User: I'm looking at an 82-residue minibinder against a protein whose database entry is titled "Mitochondrion, complete genome"; the sequence may be only one domain of it.
Target sequence: MHITLVLRSYDRSSLTKAVKLLCFLGHSLQTKTCQTWALSLHPLPTKVKKYTLLRSPHIDKKSREQIELKTYQKAIHIKNIQDKKTFLGFLHLVKLVHLDGVQCKCTFEAHTSL
Starting binder sequence: GDKVLRITIYSDEDEDGQVIIKLTIILRIRDDDDGDDEVEIYLQITFVFNDPDGSRESREAIKKAKSAAFDFAIRIIEAFLN

Folding the sequences together gives this model.
Amino acid sequence: MHITLVLRSYDRSSLTKAVKLLCFLGHSLQTKTCQTWALSLHPLPTKVKKYTLLRSPHIDKKSREQIELKTYQKAIHIKNIQDKKTFLGFLHLVKLVHLDGVQCKCTFEAHTSL
Amino acid sequence: GDKVLRITIYSDEDEDGQVIIKLTIILRIRDDDDGDDEVEIYLQITFVFNDPDGSRESREAIKKAKSAAFDFAIRIIEAFLN
């Protein structure tokens, strides 16, 4: 079983705070339940969206403006989760966390063999 | 046969300023055959909020929808692991 959290924000400070909080929760739960979770933090490429603006219908080439919208992102991977109760416990913690100015994409994956 | 469950919960804002919460559920079942008999069940549930002007009521409704998506996902995971 593993969990992937992809965090995205236009504000680098807000992203850093969110990453620290979620890492803290993951490590705290790992320590409290004596689990051997593999928690890792992964940098992701900054997304850049460019918009071309024209000031006037008769603008020369040098009057064109471009605006960049940067989206910072990081991923938290938690792997080697073997205990069902601990896995569900972490999902409940993620449910309760409120992250201002940060989008969180939560991906949960579980596997069984027959 | 092997079973794999993947659940994604994601929120985004579309071009019309609507807030969208997506819950995607993928269940893949591999048969004992030569690997060509993989069955995939795909379900996507989308919540759309048409008035996302940042009022307290709108933020609370979005929070409740995210909580419901997590609760639904947790119930599916519990059933899968049983």
Where does the binder sit?

Reply: It covers two neighbouring surfaces. The binder's first strand, residues 2 to 10, pairs backbone to backbone with the target strand around C106 to T112. The binder's helix lies against the target helix that carries K84, F87, L88, L91, V94 and K95. F70, I74, I77, F80 and L81 supply most of the helix's greasy contacts. Two salt bridges flank them: binder R6 with target E109, and binder D71 with target K95. Everything here, structures and binding effects alike, is predicted in silico, not measured.

User: Start with the strand. Does the L5M, I7M variant enhance binding of the binder to the target?

Reply: No, it is predicted to reduce binding, so the starting design stays the current lead. Both methionines keep their backbone bonds, M5 to the target's A110 and M7 to F108, and M7 still packs on F108. The one listed loss is on the helix, where F70 no longer touches F108. Methionine's floppier side chain may fit less well, but the contacts don't settle it.

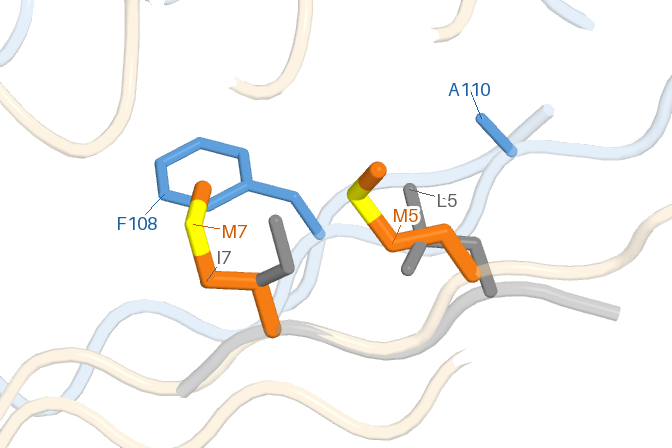
Close-up of L5M and I7M near target F108 and A110, with the old side chains gray, the new ones orange and the target's residues blue. In every panel, a dashed line is a polar contact in that particular model; the discussion ignores those that don't recur across predictions.

User: Which direction does the affinity for the target move with Y10F plus F70L, one mutation at the end of the strand and one on the helix?

Reply: Downward, by prediction. F10 still packs on the target's K105, as Y10 did. At position 70, phenylalanine touches V94, K95, C106 and F108, while leucine keeps only K95 and F108. The smaller side chain probably fills the space between target helix and strand less well, though the two mutations came together.

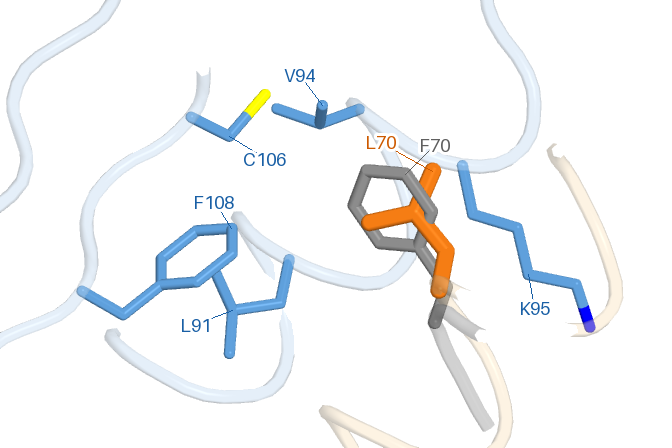
Close-up of F70L with target L91, V94, K95, C106 and F108.

User: Would you expect L5Y with F80V to help this binder engage the target?

Reply: No, it should hinder engagement, and by a wide margin in the predictions. In the current lead, L5 pairs with A110 through its backbone, and F80, near the helix's end, packs on the target's A110, H111 and T112. The variant's modelled pose is too uncertain to read new contacts from. Valine is much smaller than phenylalanine, so lost packing may contribute, but the pair can't be split.

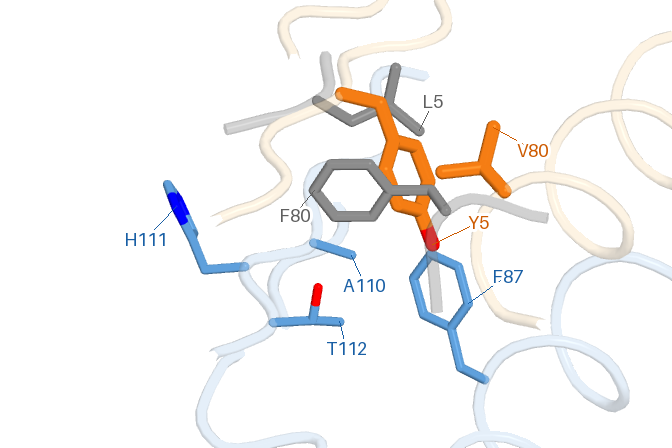
Close-up of L5Y and F80V with target F87, A110, H111 and T112.

User: How does K63N with F80S alter the way the binder recognises the target?

Reply: Recognition is predicted to worsen greatly. K63 only grazes the target's H98, whereas F80 has that three-residue patch at A110, H111 and T112. Again the model gives no trustworthy placement for the variant. Serine is small and polar, a likely poor substitute for an aromatic ring here.

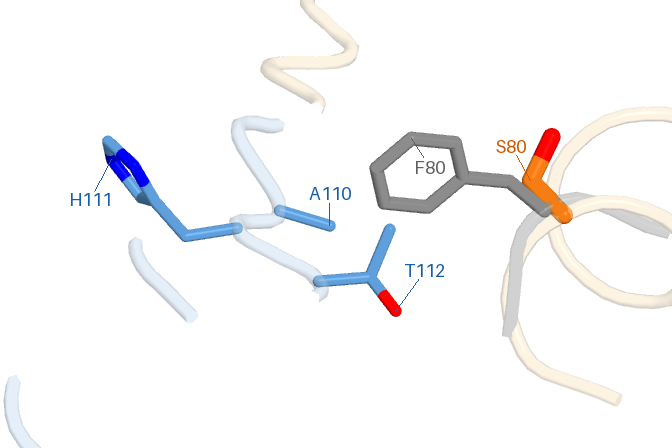
Close-up of F80S with target A110, H111 and T112.

User: Does the Y10S, K66W variant enhance binding?

Reply: Yes, it is predicted to enhance binding, and both mutations carry forward into the current lead. S10 still packs on the target's K105. K66, on the helix, had no steady partner; W66 packs on K95, H98 and C104, and its side chain hydrogen-bonds to the backbone of K95. The large aromatic surface plausibly helps, though Y10S was never tested apart from it.

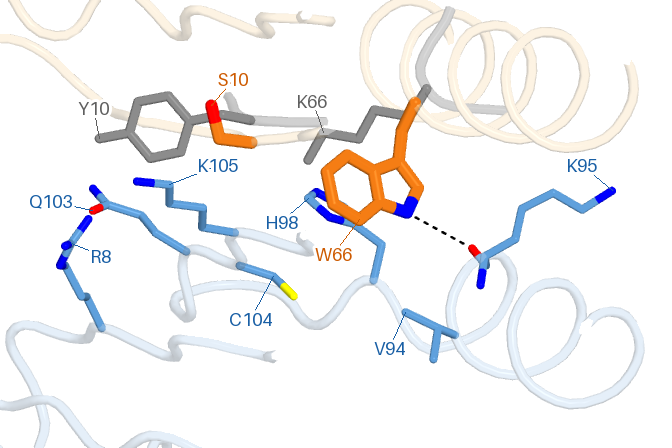
Close-up of K66W and Y10S with target R8, V94, K95, H98, Q103, C104 and K105.

User: On that new lead, which direction does affinity move with K3R and F70M?

Reply: Nowhere; it is predicted to stay about put, and the lead is kept. R3 retains the backbone pairing with the target's T112 and adds a side-chain hydrogen bond to it. M70 holds V94 and K95 but gives up C106. A gain and a loss may offset each other, which this pair can't prove.

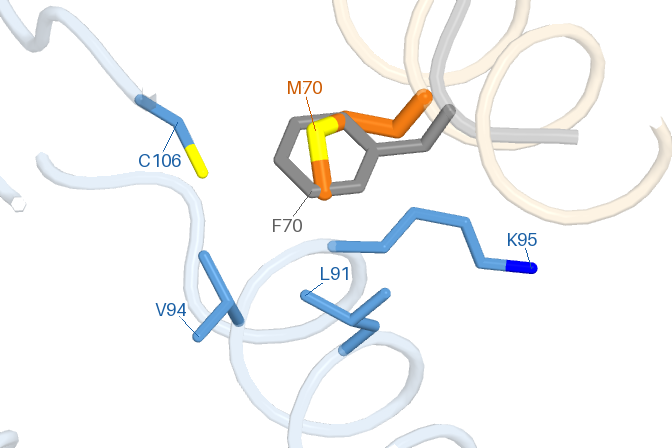
Close-up of F70M with target L91, V94, K95 and C106.

User: Would you expect E15M, in a loop, and I74L, on the helix, to help engagement?

Reply: Engagement seems essentially unaffected in the predictions, so neither is adopted. L74 packs on the target's L91 and H92 exactly as I74 does, as expected from two greasy side chains of equal size. M15 now packs on Y51 and L69, where E15 only brushed K49 and Y51. Those extra loop contacts bring no visible benefit.

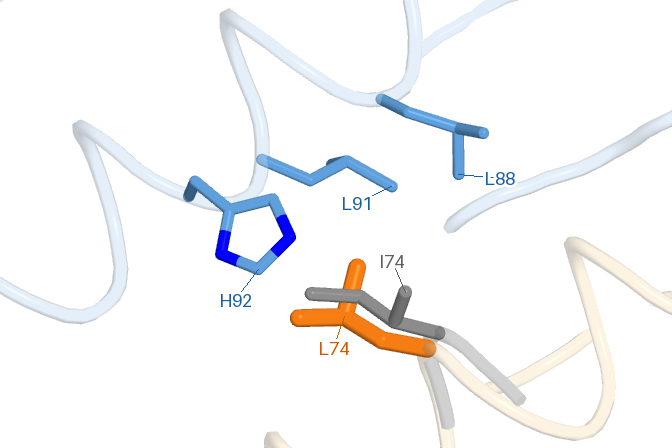
Close-up of I74L with target L88, L91 and H92.

User: How does F70P with I77R alter recognition?

Reply: Recognition is predicted to worsen severely. Both positions face greasy parts of the target: F70 meets V94, K95 and C106, and I77 meets F87, L88 and F108. The variant has no reliably modelled pose. Proline tends to disrupt helices, and arginine puts a charge among greasy residues; either could be to blame.

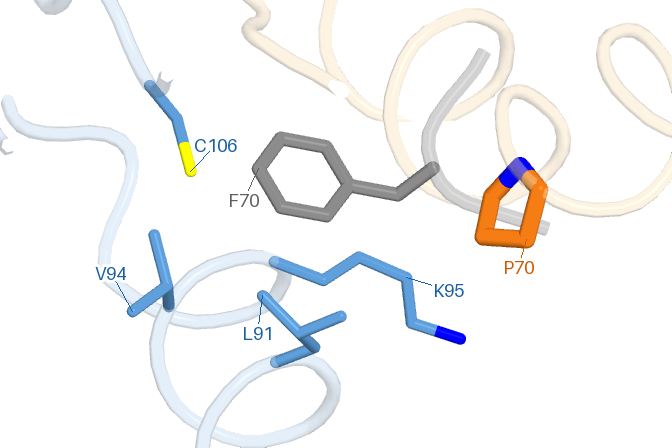
Close-up of F70P, laid onto the earlier design's pose, with target L91, V94, K95 and C106.

User: Does the K3R, S11R variant, with both mutations on the strand, enhance binding?

Reply: Yes, predicted binding improves, and both arginines join Y10S and K66W in the current lead. R3 again adds a side-chain hydrogen bond to the target's T112. R11 keeps the backbone pairing with C104 but loses the bond S11's side chain made to C104's backbone. On the helix, F70 and I77 both gain L91. K3R was also in a variant that ranked level, so the contacts don't show which arginine matters.

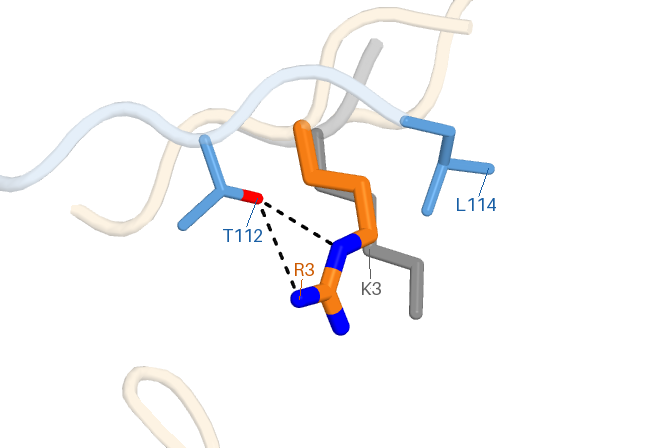
Close-up of K3R with target T112 and L114.

User: Which direction does affinity move with I9V and D16N?

Reply: Downward, by prediction. V9 keeps its backbone bond to the target's C106, and position 16, in a loop, has no steady contact either way. Elsewhere W66 loses K95 and N82 loses its hydrogen bond to K84, while I7 and I77 gain F108. Valine is slightly smaller than isoleucine, but the mixed contacts give no clear cause.

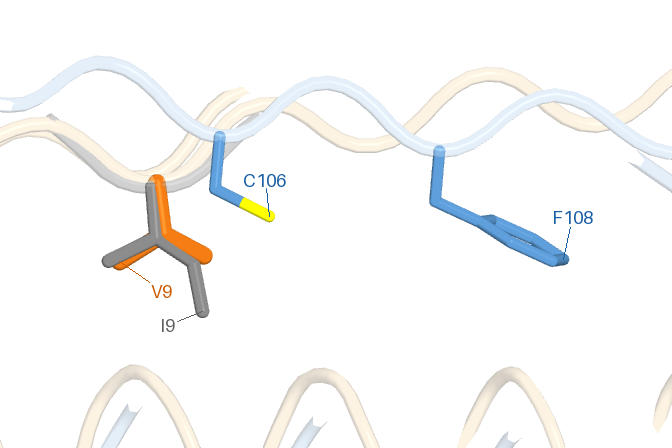
Close-up of I9V with target C106 and F108.

User: Would you expect I74M with F80I to help?

Reply: No, it should hinder engagement, according to the predictions. M74 holds L91 and H92 and even adds the target's L88. I80, though, merely grazes T112, where F80 packed on A110, H111 and T112. Losing the ring's broad surface is the likelier problem, though not an isolated one.

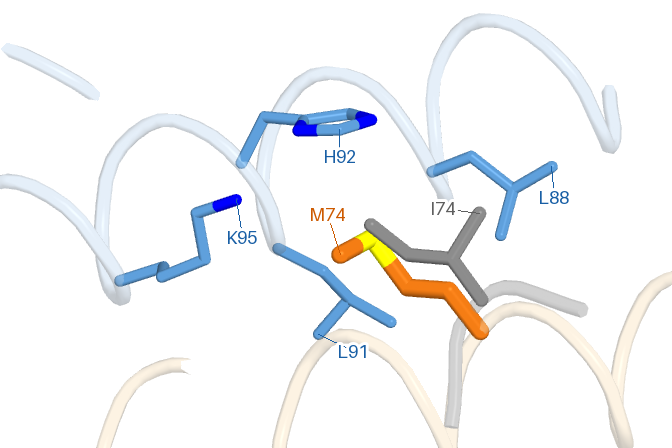
Close-up of I74M with target L88, L91, H92 and K95.

User: How does G1E with R3L, at the very start of the chain, alter recognition?

Reply: Recognition is predicted to be about unchanged, and the lead stands. E1 keeps the backbone bond to the target's L114. L3 keeps the backbone pairing with T112 and trades arginine's side-chain hydrogen bond for packing on T112 and L114. Position 3 seems able to use either polar or greasy contact.

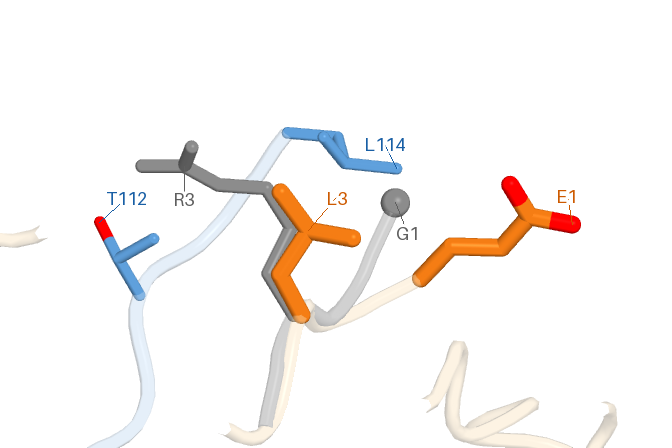
Close-up of R3L and G1E with target T112 and L114.

User: Does L5Y with T8N enhance binding?

Reply: No, it is predicted to reduce binding sharply. Y5 keeps the backbone bond to the target's A110 and packs on A110 and F87, yet F80 loses A110 and R3 loses its side-chain bond to T112. N8 still bonds to T107 but drops K105. Tyrosine's extra bulk may disturb its neighbours, though T8N could share the blame.

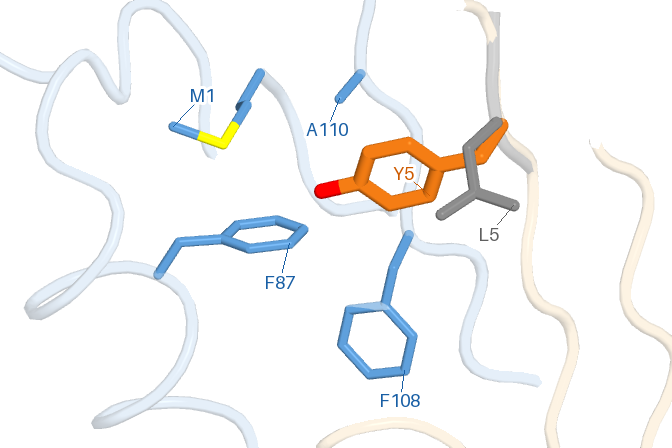
Close-up of L5Y with target M1, F87, F108 and A110.

User: Which direction does affinity move with E13V and F70H?

Reply: Nowhere much; the prediction is level, and the lead is unchanged. H70 keeps the target's V94 and K95 but loses L91 and F108. V13 loses the backbone hydrogen bond to Q103, while W66's side chain gains one to the backbone of V97. Histidine is still a ring, which may soften the change.

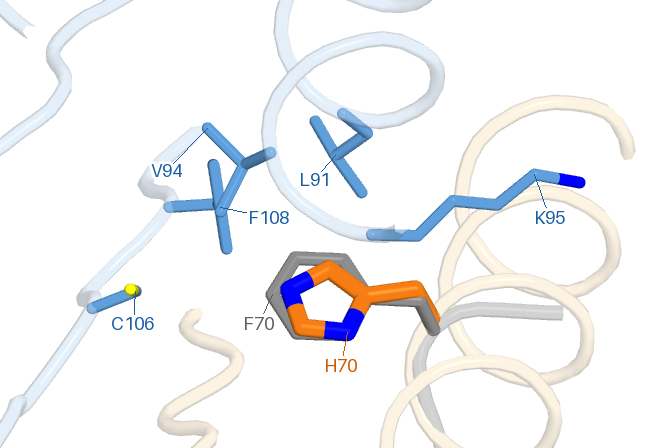
Close-up of F70H with target L91, V94, K95, C106 and F108.

User: Would you expect R3T and L81W to help engagement?

Reply: No, they should hinder it, by prediction. W81 touches far more of the target than L81 did, adding I81, Q82, D83 and F87 to M1 and K84. But T3 loses arginine's side-chain bond to T112, F70 loses F108 and F80 loses H111. More contact at one spot evidently doesn't guarantee a better predicted interface.

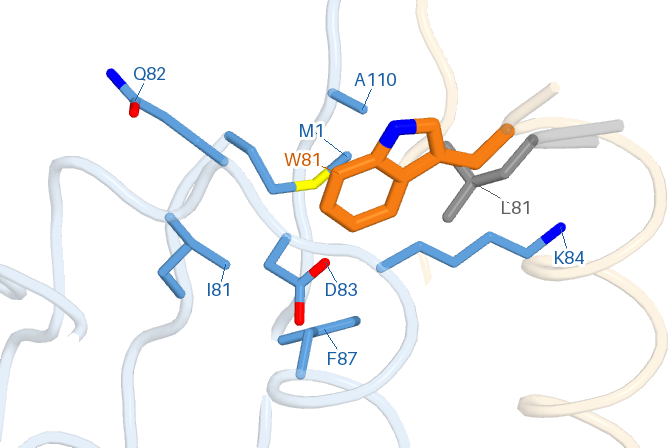
Close-up of L81W with target M1, I81, Q82, D83, K84, F87 and A110.

User: How does F70K with E78N, both on the helix, alter recognition?

Reply: Recognition is predicted to worsen drastically. F70 packs on the target's L91, V94, K95 and F108; K70 touches only K95, another positive charge, which likely repels it. N78 exchanges L88 for packing and a hydrogen bond at K84. W66 also loses K95.

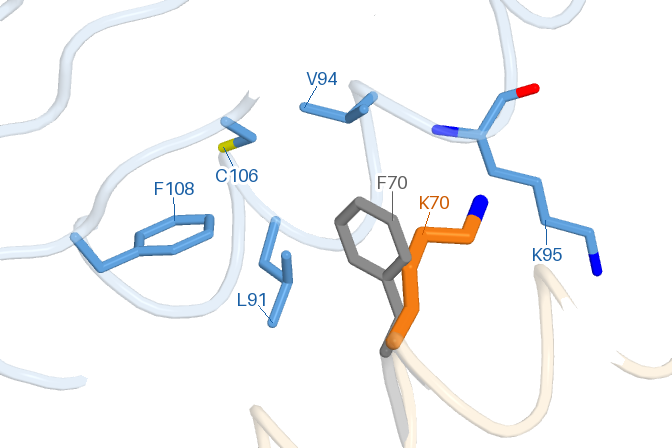
Close-up of F70K with target L91, V94, K95, C106 and F108.

User: Does the R6K, F70L variant enhance binding?

Reply: No, it is predicted to reduce binding. K6 still packs on the target's T107 but loses the salt bridge to E109, despite keeping a positive charge. L70 holds V94 and K95 and drops L91 and F108. Either loss could matter. I7, I9 and I77 all gain F108, evidently without making up the difference.

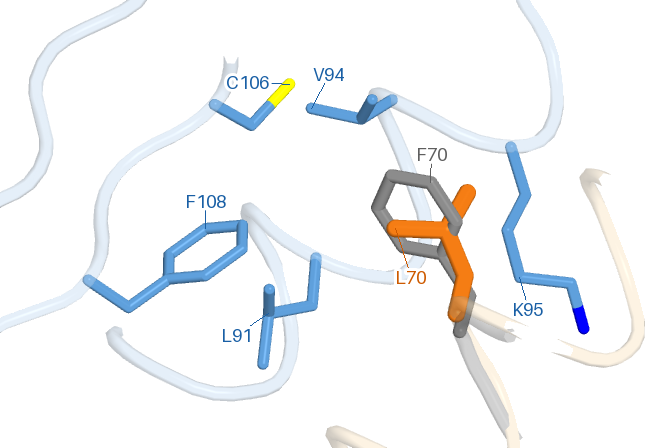
Close-up of F70L with target L91, V94, K95, C106 and F108.

User: So which design comes out on top?

Reply: The lead carrying K3R, Y10S, S11R and K66W, predicted to bind far better than the starting design.
Final binder sequence: GDRVLRITISRDEDEDGQVIIKLTIILRIRDDDDGDDEVEIYLQITFVFNDPDGSRESREAIKKAWSAAFDFAIRIIEAFLN

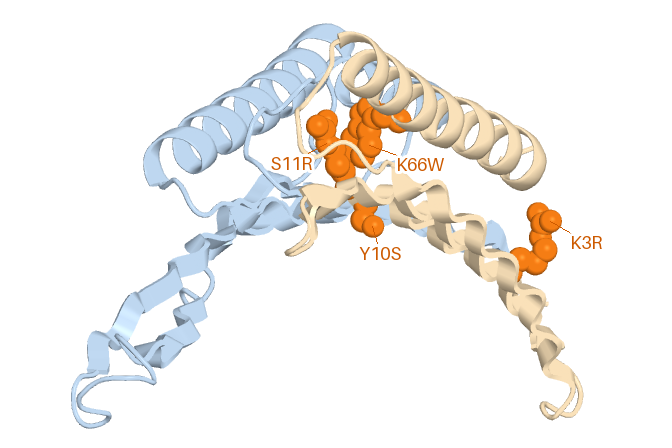
The whole final complex, with the target pale blue, the binder pale orange and the side chains that differ from the start as orange spheres.

User: What does this target want from a binder?

Reply: The predictions favor a strand that pairs with the target's C104 to T112 and a greasy helix face against its helix.

On the helix, keep F80: valine, serine and isoleucine there all came in losing pairs. Position 70 favors phenylalanine. Methionine and histidine appeared in level pairs, leucine in two losing ones, and lysine and proline in the heaviest losses. Position 74 accepts isoleucine or leucine. Keep 77 greasy, since arginine appeared there only in a badly losing pair. A tryptophan at 66, reaching K95, H98 and C104, came with a gain.

On the strand, leucine suits position 5; tyrosine featured in two heavy losses. Arginine at 6 can pair with the target's E109, and R3 can bond to T112, though leucine at 3 ranked level alongside G1E. R11 came with a gain its contacts don't explain.

Avoid shrinking F80, placing charge or proline in the greasy helix face, and counting contacts as proof of improvement. Because mutations were always paired, these are leanings for single positions, not isolated effects.